User: The target is a TetR family transcriptional regulator from Actinomyces.

Target sequence: MERDEIIESIVSEYDLEAGFIGQLRMRRFDRAGARRISDAIRRISPEGDVFDIRMARHLYAIPILAYWQRERLPSGEQCDLDEFVDRLFEVCVHALGAP

Starting minibinder: RRERDRRRDRRSRKRMAIRILRFLEFLANIISNNSSSDDDEDDAEIIEIMVKDFREFVKKDDLDKADIAMQKAIEFLERLLERRR

Co-folded model of the target and the binder:
Amino acid sequence: MERDEIIESIVSEYDLEAGFIGQLRMRRFDRAGARRISDAIRRISPEGDVFDIRMARHLYAIPILAYWQRERLPSGEQCDLDEFVDRLFEVCVHALGAP
Amino acid sequence: RRERDRRRDRRSRKRMAIRILRFLEFLANIISNNSSSDDDEDDAEIIEIMVKDFREFVKKDDLDKADIAMQKAIEFLERLLERRR
Repeated sequence: MERDEIIESIVSEYDLEAGFIGQLRMRRFDRAGARRISDAIRRISPEGDVFDIRMARHLYAIPILAYWQRERLPSGEQCDLDEFVDRLFEVCVHALGAP
Repeated sequence: RRERDRRRDRRSRKRMAIRILRFLEFLANIISNNSSSDDDEDDAEIIEIMVKDFREFVKKDDLDKADIAMQKAIEFLERLLERRR
């Protein structure tokens, strides 16, 4: 059940009004949202070698989707997004269990 | 100054393209290795087809064409996530 809660927390980030990814699509870098999605991903434990395929799909996709929105942001926020995306890739790699 | 920024942007773009390429390749592998349906096998195959051109352009250091190939893969990825929640 904890894994389902984490997945739902991550899925909520696609919401246009409240989600970090949704807000990027609306041309806004939501700093509180960046913290929120990063914290949610950090809760993922790479227990053993078995992955939940739902989780893995999100973890591989989210940094790419965030990066793709870069050109839509005001130039002042682009550097902030670049810095966050670098960390997001690292957080996702760690959650996926790549040492 | 603007030339230097553009040069750093190219290095950063290439590093990012390589990271994205690897993530897409790993995603295809994970889906294929954990496939429970023909739809999963189709998803993995589609990702690999779209990544083929992306991989070639990254190897040739043609970042503009790599971005075009990347766009196609990302559009599929968005549809995949909506379908597969």

Reply: Every structure and binding effect discussed here is computed, not measured.

User: What happens if the binder takes Ile20 to Trp, Phe23 to Ile and Ile30 to Thr?

Reply: All three sit in helix 1. Ile20 touches target Ile64 and Tyr67; Phe23 lies among target Tyr60, Pro63, Phe89, Cys92 and Val93; Ile30 meets target Ile53, Ala56 and Tyr60. This design is predicted to bind far worse than the start, and it cannot be placed reliably on the target. Reshaping so much nonpolar surface may spoil the fit, though no single swap can be blamed.

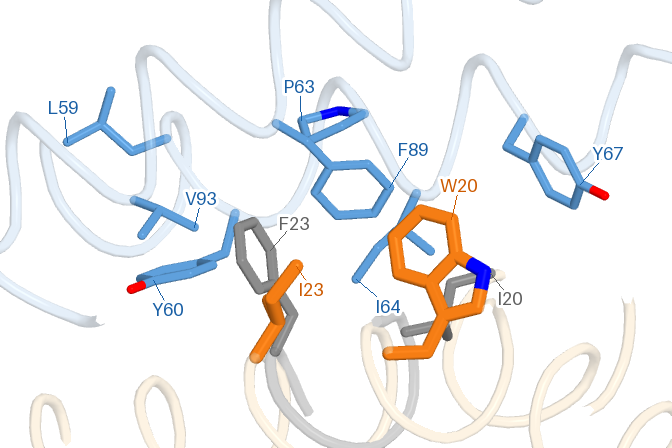
Binder Phe23 to Ile and Ile20 to Trp, with old side chains gray, new ones orange, and target residues including Tyr60, Ile64 and Phe89 blue. Throughout, dashed lines are the polar contacts of just the one model drawn; the text goes by what most predictions agree on, which may be fewer bonds.

User: What about Met16 to Arg, Ile74 to Val and Leu80 to Ile?

Reply: Met16, in helix 1, rests against target Tyr67, Val85 and Phe89. In helix 3, Ile74 touches target Ile64 and Trp68, and Leu80 meets target Arg57. The predicted effect is strongly negative. Arg16 keeps Tyr67 and forms salt bridges with target Asp82 and Asp86, Val74 retains only Trp68, and Ile80 just grazes Arg57. The new charge pairs probably cannot repay the lost packing.

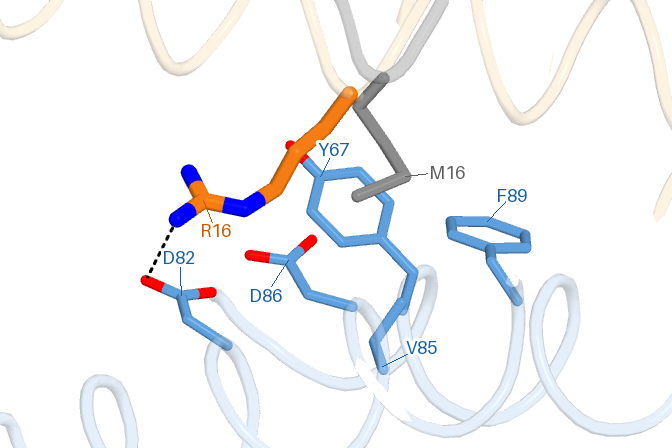
Binder Met16 to Arg beside target Tyr67, Asp82, Val85, Asp86 and Phe89.

User: And Met70 to Phe alone?

Reply: Met70, in helix 3, lies against target Tyr67 and Trp68. The swap is expected to reduce affinity sharply. Phe70 keeps Trp68 but trades Tyr67 for target Ile64. A rigid ring may be unable to follow this aromatic surface as flexible methionine does.

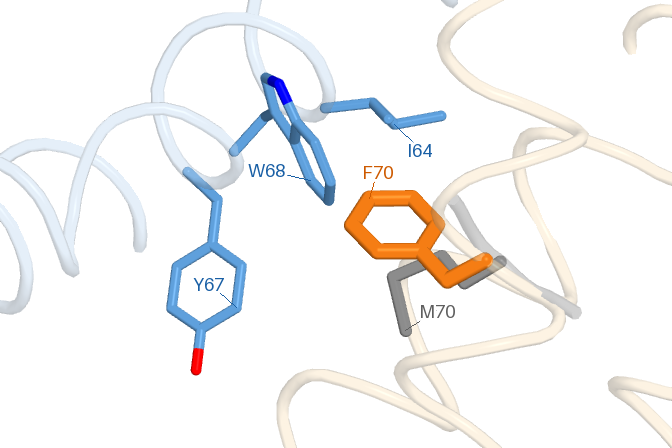
Binder Met70 to Phe with target Ile64, Tyr67 and Trp68.

User: How does Phe23 to Tyr fare?

Reply: Phe23 occupies the target patch of Tyr60, Pro63, Phe89, Cys92 and Val93. The design is expected to be a weaker binder. Tyr23 touches target Pro63, Leu88 and Phe89, and the binder moves, drawing its Met16 away from target Val85 and Phe89. The added hydroxyl probably suits this largely nonpolar site poorly.

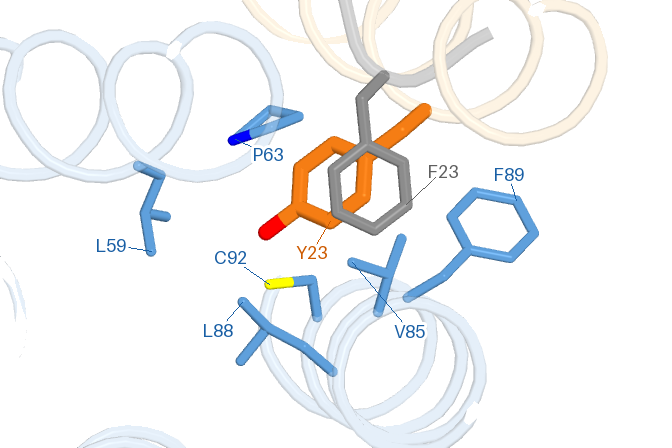
Binder Phe23 to Tyr near target Pro63, Leu88 and Phe89, with the old binder overlaid on the new pose.

User: What of Arg19 to Gln, Glu78 to Asp and Leu81 to His?

Reply: Arg19, in helix 1, forms a salt bridge with target Asp86, hydrogen bonds to its backbone and touches target Phe89. In helix 3, Glu78 pairs with target Arg25 and touches Leu65, while Leu81 meets target Tyr14, Arg57 and Ala61. Together the swaps are predicted to be highly deleterious. No dependable pose emerges, so disrupted charge pairs and poorer packing are only possible explanations.

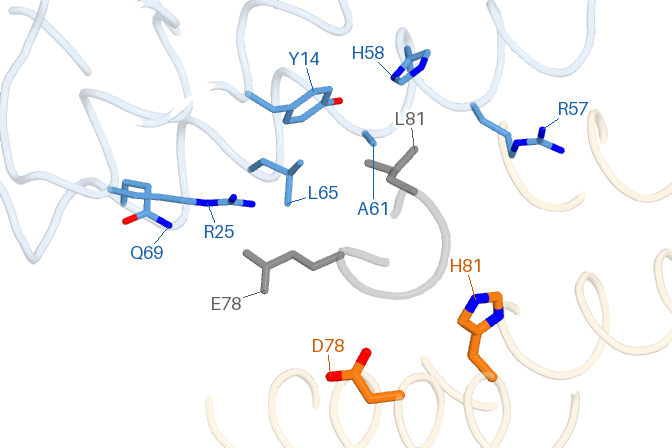
Binder Leu81 to His and Glu78 to Asp, overlaid on the earlier pose, near target Tyr14, Arg25 and Arg57.

User: Suppose the swaps are Met16 to Ala, Leu77 to Met and Arg85 to Glu.

Reply: Met16 covers target Tyr67, Val85 and Phe89, and Leu77, in helix 3, touches target Ala61 and Ile64. The terminal Arg85 only brushes target Val11, Arg54 and His58. Much worse binding is predicted, with no trustworthy placement of the binder. Alanine may leave a gap where methionine lies, but the other swaps could contribute.

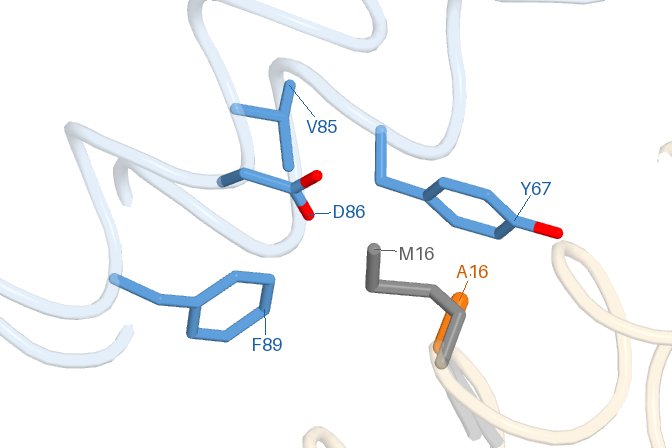
Binder Met16 to Ala with target Tyr67, Val85, Asp86 and Phe89.

User: What do Phe26 to Gln, Leu27 to Lys and Gln71 to Met do?

Reply: In helix 1, Phe26 and Leu27 both contact target Tyr60, and Leu27 also reaches target Arg57. Gln71, in helix 3, touches target Trp68. This design is expected to be a far weaker binder, and its pose is uncertain. Plausibly, polar side chains cover Tyr60 poorly and lysine repels Arg57.

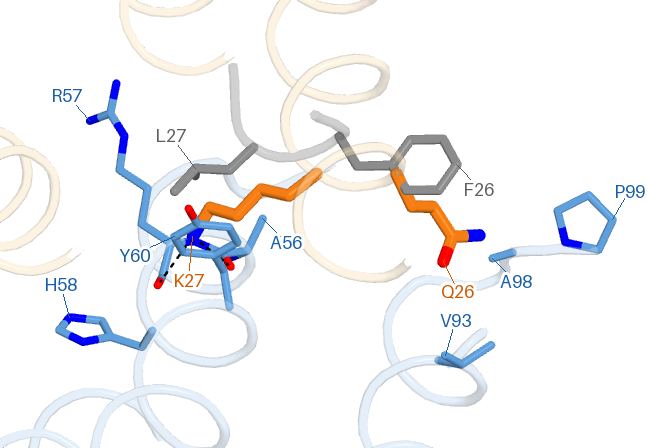
Binder Leu27 to Lys and Phe26 to Gln near target Arg57, Tyr60 and Val93.

User: And Ile20 to Leu?

Reply: Ile20 sits against target Ile64 and Tyr67. The predicted effect is negative and large. Leu20 touches the same residues, so the contacts do not explain it. Moving the side chain's branch point may disturb a close fit.

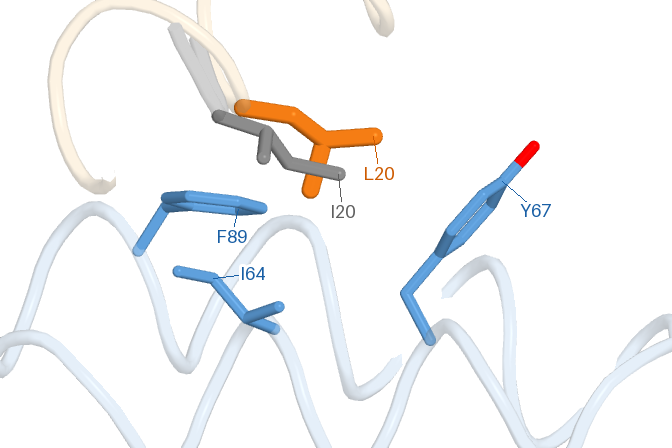
Binder Ile20 to Leu with target Ile64, Tyr67 and Phe89.

User: How about Leu77 to Ile?

Reply: Leu77 contacts target Ala61 and Ile64. The design is predicted to bind worse. Ile77 loses Ile64 and scarcely reaches Ala61, and binder Leu81 loses target Arg57, although binder Arg15 gains a salt bridge with target Asp86. Leucine, branching farther from the backbone, probably fills this space better.

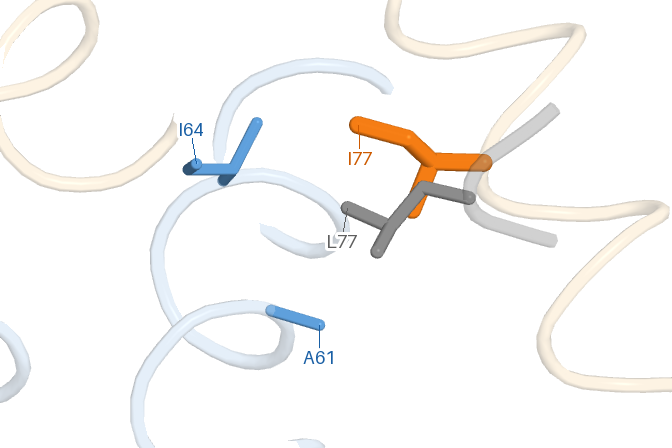
Binder Leu77 to Ile beside target Ala61 and Ile64.

User: What comes of Arg22 to Gly, Gln71 to Asn and Ile74 to Val?

Reply: Arg22, in helix 1, has no lasting target contact. Gln71 touches target Trp68, and Ile74 touches target Ile64 and Trp68. The combination is expected to enhance affinity and replaces the start as the current lead. Gly22 makes no stable contact either, while Asn71 and Val74 both lie against Trp68, with Val74 giving up Ile64. Smaller side chains may accommodate the bulky tryptophan better, but no swap can be credited individually.

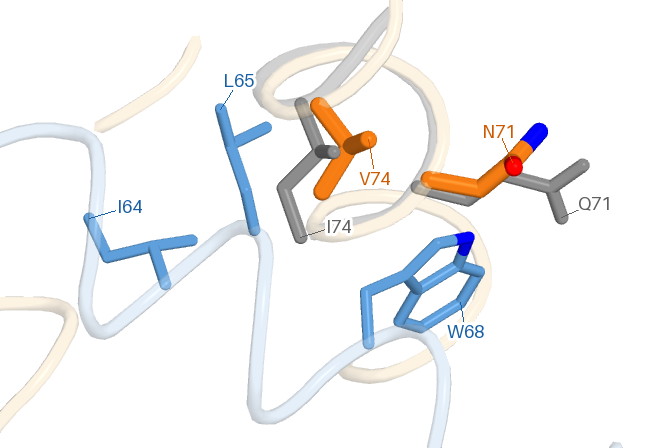
Binder Ile74 to Val and Gln71 to Asn with target Ile64, Leu65 and Trp68.

User: Carrying those three forward, what about Arg4 to Glu, Met16 to Arg and Leu80 to Val?

Reply: Arg4, in helix 1, has no regular target partner. Met16 meets target Tyr67, Val85 and Phe89, and Leu80 meets target Arg57. The design is predicted to bind much worse than the current lead. Glu4 stays unengaged, Arg16 touches target Tyr67 and Glu71, and Val80 hardly reaches Arg57. Binder Arg19 also loses its hydrogen bond to target Asp86. Thinner packing at both ends of the interface may be responsible.

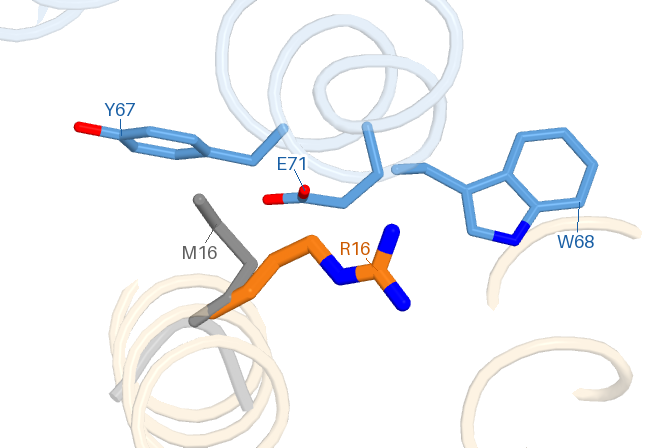
Binder Met16 to Arg near target Tyr67, Trp68 and Glu71, with the old binder overlaid on the new pose.

User: What does Met16 to Arg do by itself?

Reply: Met16 spans target Tyr67, Val85 and Phe89. This swap alone is predicted to be strongly deleterious. Arg16 forms salt bridges with target Asp82 and Asp86, but leaves Val85 and Phe89 and approaches the target's positive Arg70. Binder Arg19 again loses its hydrogen bond to the Asp86 backbone. Nonpolar fit seems to matter more here than added charge pairs.

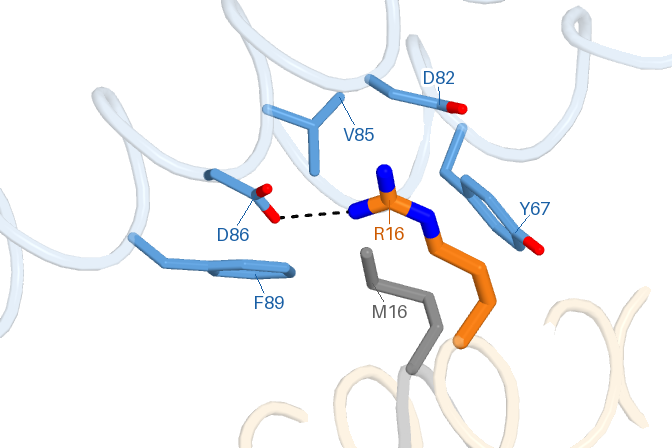
Binder Met16 to Arg among target Tyr67, Asp82, Val85, Asp86 and Phe89.

User: And Ile20 to Leu in the current lead?

Reply: Ile20 still touches target Ile64 and Tyr67. The swap is again expected to reduce affinity greatly. Leu20 keeps both partners, but binder Arg19 loses its hydrogen bond, binder Met70 loses target Tyr67, and binder Leu77 loses target Ala61. This suggests that shape at position 20 affects how both helices settle.

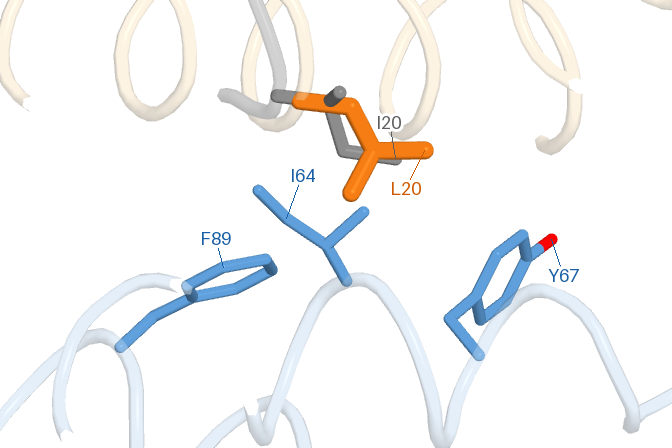
Binder Ile20 to Leu beside target Ile64, Tyr67 and Phe89.

User: What about Asp67 to Arg on the binder?

Reply: Asp67, in helix 3, only skims target Trp68. The predicted effect is negative. Arg67 makes fuller contact with Trp68, while binder Met70 loses target Tyr67. The longer side chain may unsettle neighboring packing.

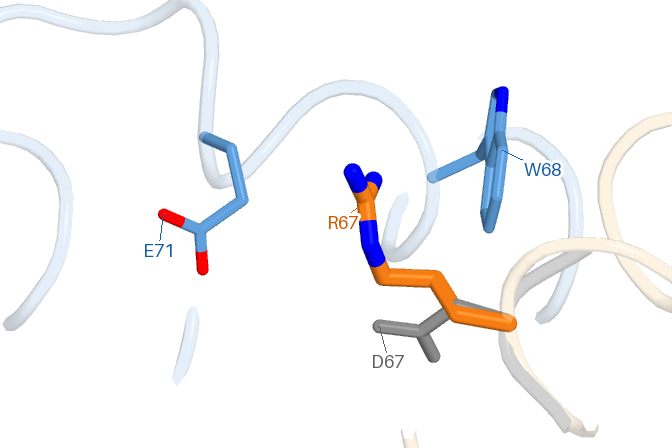
Binder Asp67 to Arg with target Trp68 and Glu71.

User: How does Arg84 to Asn fare?

Reply: Arg84, in the loop after helix 3, lies against target Arg57 and makes a backbone hydrogen bond to it, placing two positive charges close together. The design is expected to be a stronger binder and becomes the current lead. Asn84 still touches Arg57, without the hydrogen bond. Relief of charge repulsion is the likely reason.

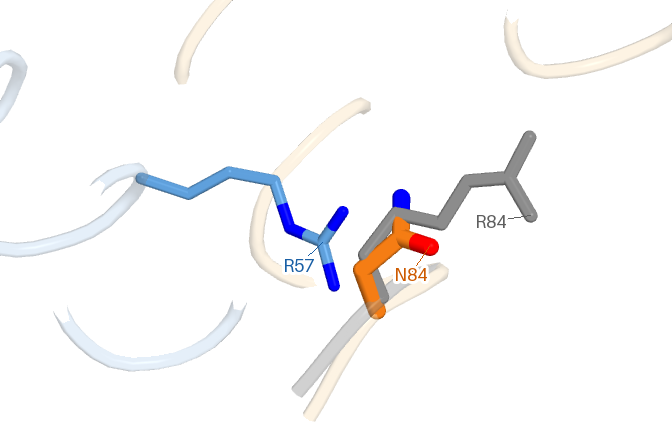
Binder Arg84 to Asn beside target Arg57.

User: With Asn84 kept, what does Ala17 to Met do?

Reply: Ala17, in helix 1, has no persistent contact with the target. The design is predicted to bind worse. Met17 finds no partner either; elsewhere, binder Glu78 gains target Leu65 and binder Met70 loses target Tyr67. The contacts offer no direct explanation.

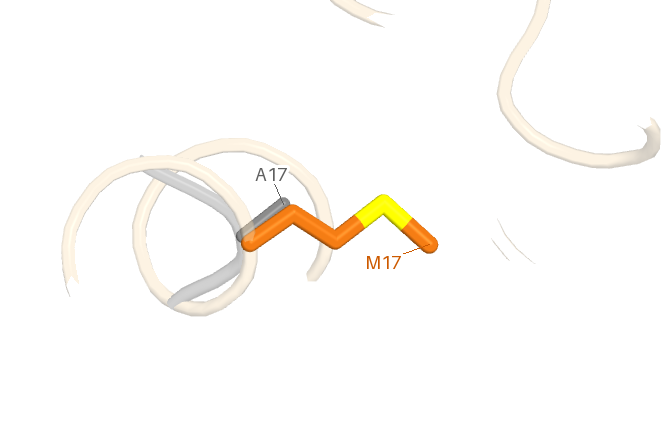
Binder Ala17 to Met, with no target residue near enough to draw.

User: And Arg10 to Asn, Met16 to Arg and Arg85 to Pro?

Reply: Arg10, in helix 1, lacks a steady partner, Met16 touches target Tyr67, Val85 and Phe89, and Arg85 brushes target Val11 and Arg54. A much weaker binder is expected. Asn10 and Pro85 make little or no contact. Arg16 pairs with target Asp82 but sits near target Arg70 and abandons Val85 and Phe89. Given its effect alone, that swap probably explains much of the loss.

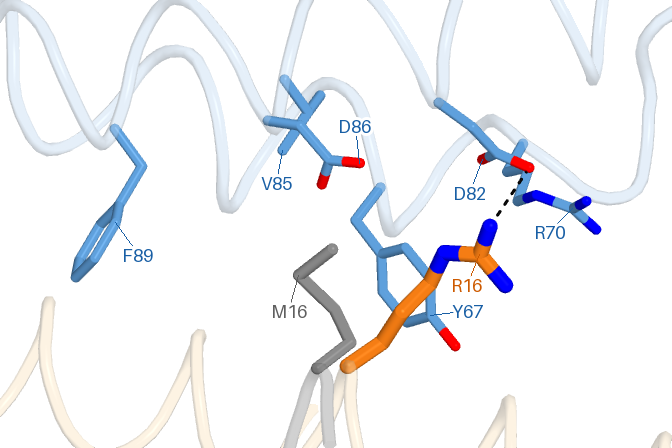
Binder Met16 to Arg near target Tyr67, Arg70, Asp82 and Phe89.

User: What about Asp5 to Glu, Met16 to Arg and Phe23 to Ala?

Reply: Asp5, in helix 1, has no stable contact. Met16 covers target Tyr67, Val85 and Phe89, and Phe23 fills the patch around target Tyr60, Pro63 and Phe89. The predicted effect is severely negative. Glu5 stays unengaged, Arg16 touches target Tyr67 and Trp68 and hydrogen bonds to the latter's backbone, and Ala23 reaches only target Ile64. Removing both nonpolar side chains likely strips the center of the interface.

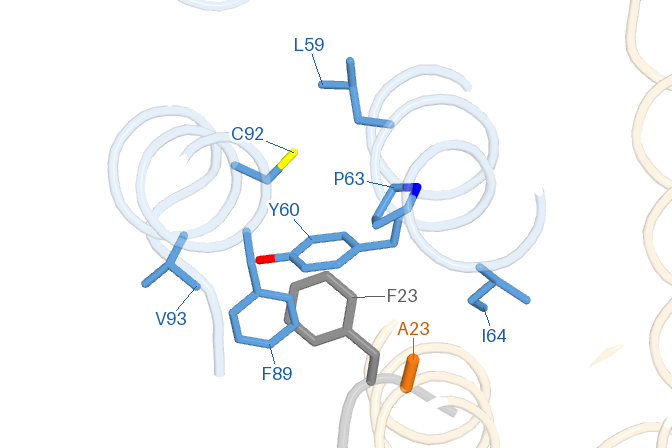
Binder Phe23 to Ala among target Tyr60, Pro63, Ile64 and Phe89.

User: What happens with Asn71 to Ile, Val74 to Leu and Asn84 to Tyr?

Reply: Asn71 and Val74 touch target Trp68, with Asn71 now hydrogen bonding to it, and Asn84 touches target Arg57. The design is predicted to bind far worse. Ile71 and Leu74 still meet Trp68, but that hydrogen bond is gone. Tyr84 hydrogen bonds to Arg57, while binder Leu80 and Leu81 lose contact with it. The missing bond and added bulk may both contribute.

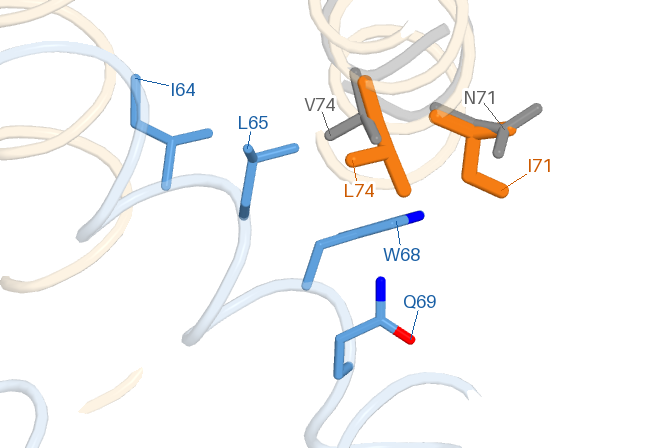
Binder Val74 to Leu and Asn71 to Ile with target Ile64, Leu65, Trp68 and Gln69.

User: Which design comes out best overall?

Reply: The one carrying Arg22 to Gly, Gln71 to Asn, Ile74 to Val and Arg84 to Asn. It is predicted to bind better than the start, and its interface is modelled with confidence.

Final sequence: RRERDRRRDRRSRKRMAIRILGFLEFLANIISNNSSSDDDEDDAEIIEIMVKDFREFVKKDDLDKADIAMNKAVEFLERLLERNR

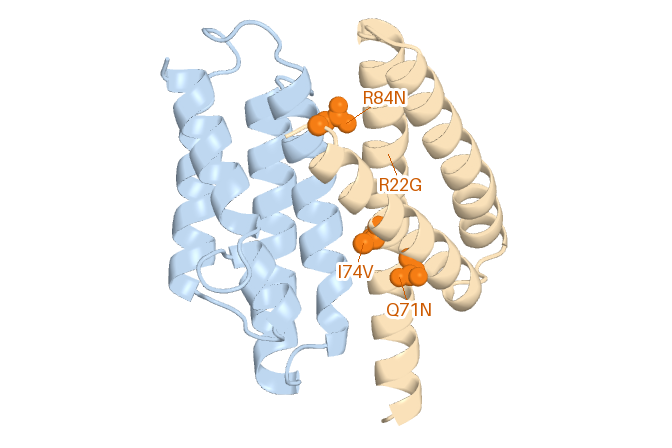
The whole final complex, with the target pale blue, the binder pale orange and side chains that differ from the start as orange spheres.

User: So what does this target want from a binder?

Reply: The predictions favor a closely fitted, mostly nonpolar face built from helices 1 and 3. In helix 1, that means flexible Met16 against target Tyr67, Val85 and Phe89, beta-branched Ile20 against target Ile64 and Tyr67, and a plain phenyl ring at position 23 among target Tyr60, Pro63 and Phe89. Binder Arg19 pairs with target Asp86, and binder Phe26 and Leu27 cover Tyr60, though none of these three is changed alone.

In helix 3, they favor Met70 beside target Tyr67 and Trp68, and Leu77 against target Ala61 and Ile64. Compact Asn71 and Val74 appear to suit Trp68, with support only as a set with Gly22. Around target Arg57, the best design keeps Leu80 and Leu81 and adds small, neutral Asn84.

The predictions disfavor arginine at binder positions 16, 67 and 84, methionine at 17 and phenylalanine at 70. Even conservative swaps, such as Ile20 to Leu, Phe23 to Tyr and Leu77 to Ile, are expected to reduce affinity, so the favored course is to preserve side-chain shape in the core and relieve charge repulsion at the edge.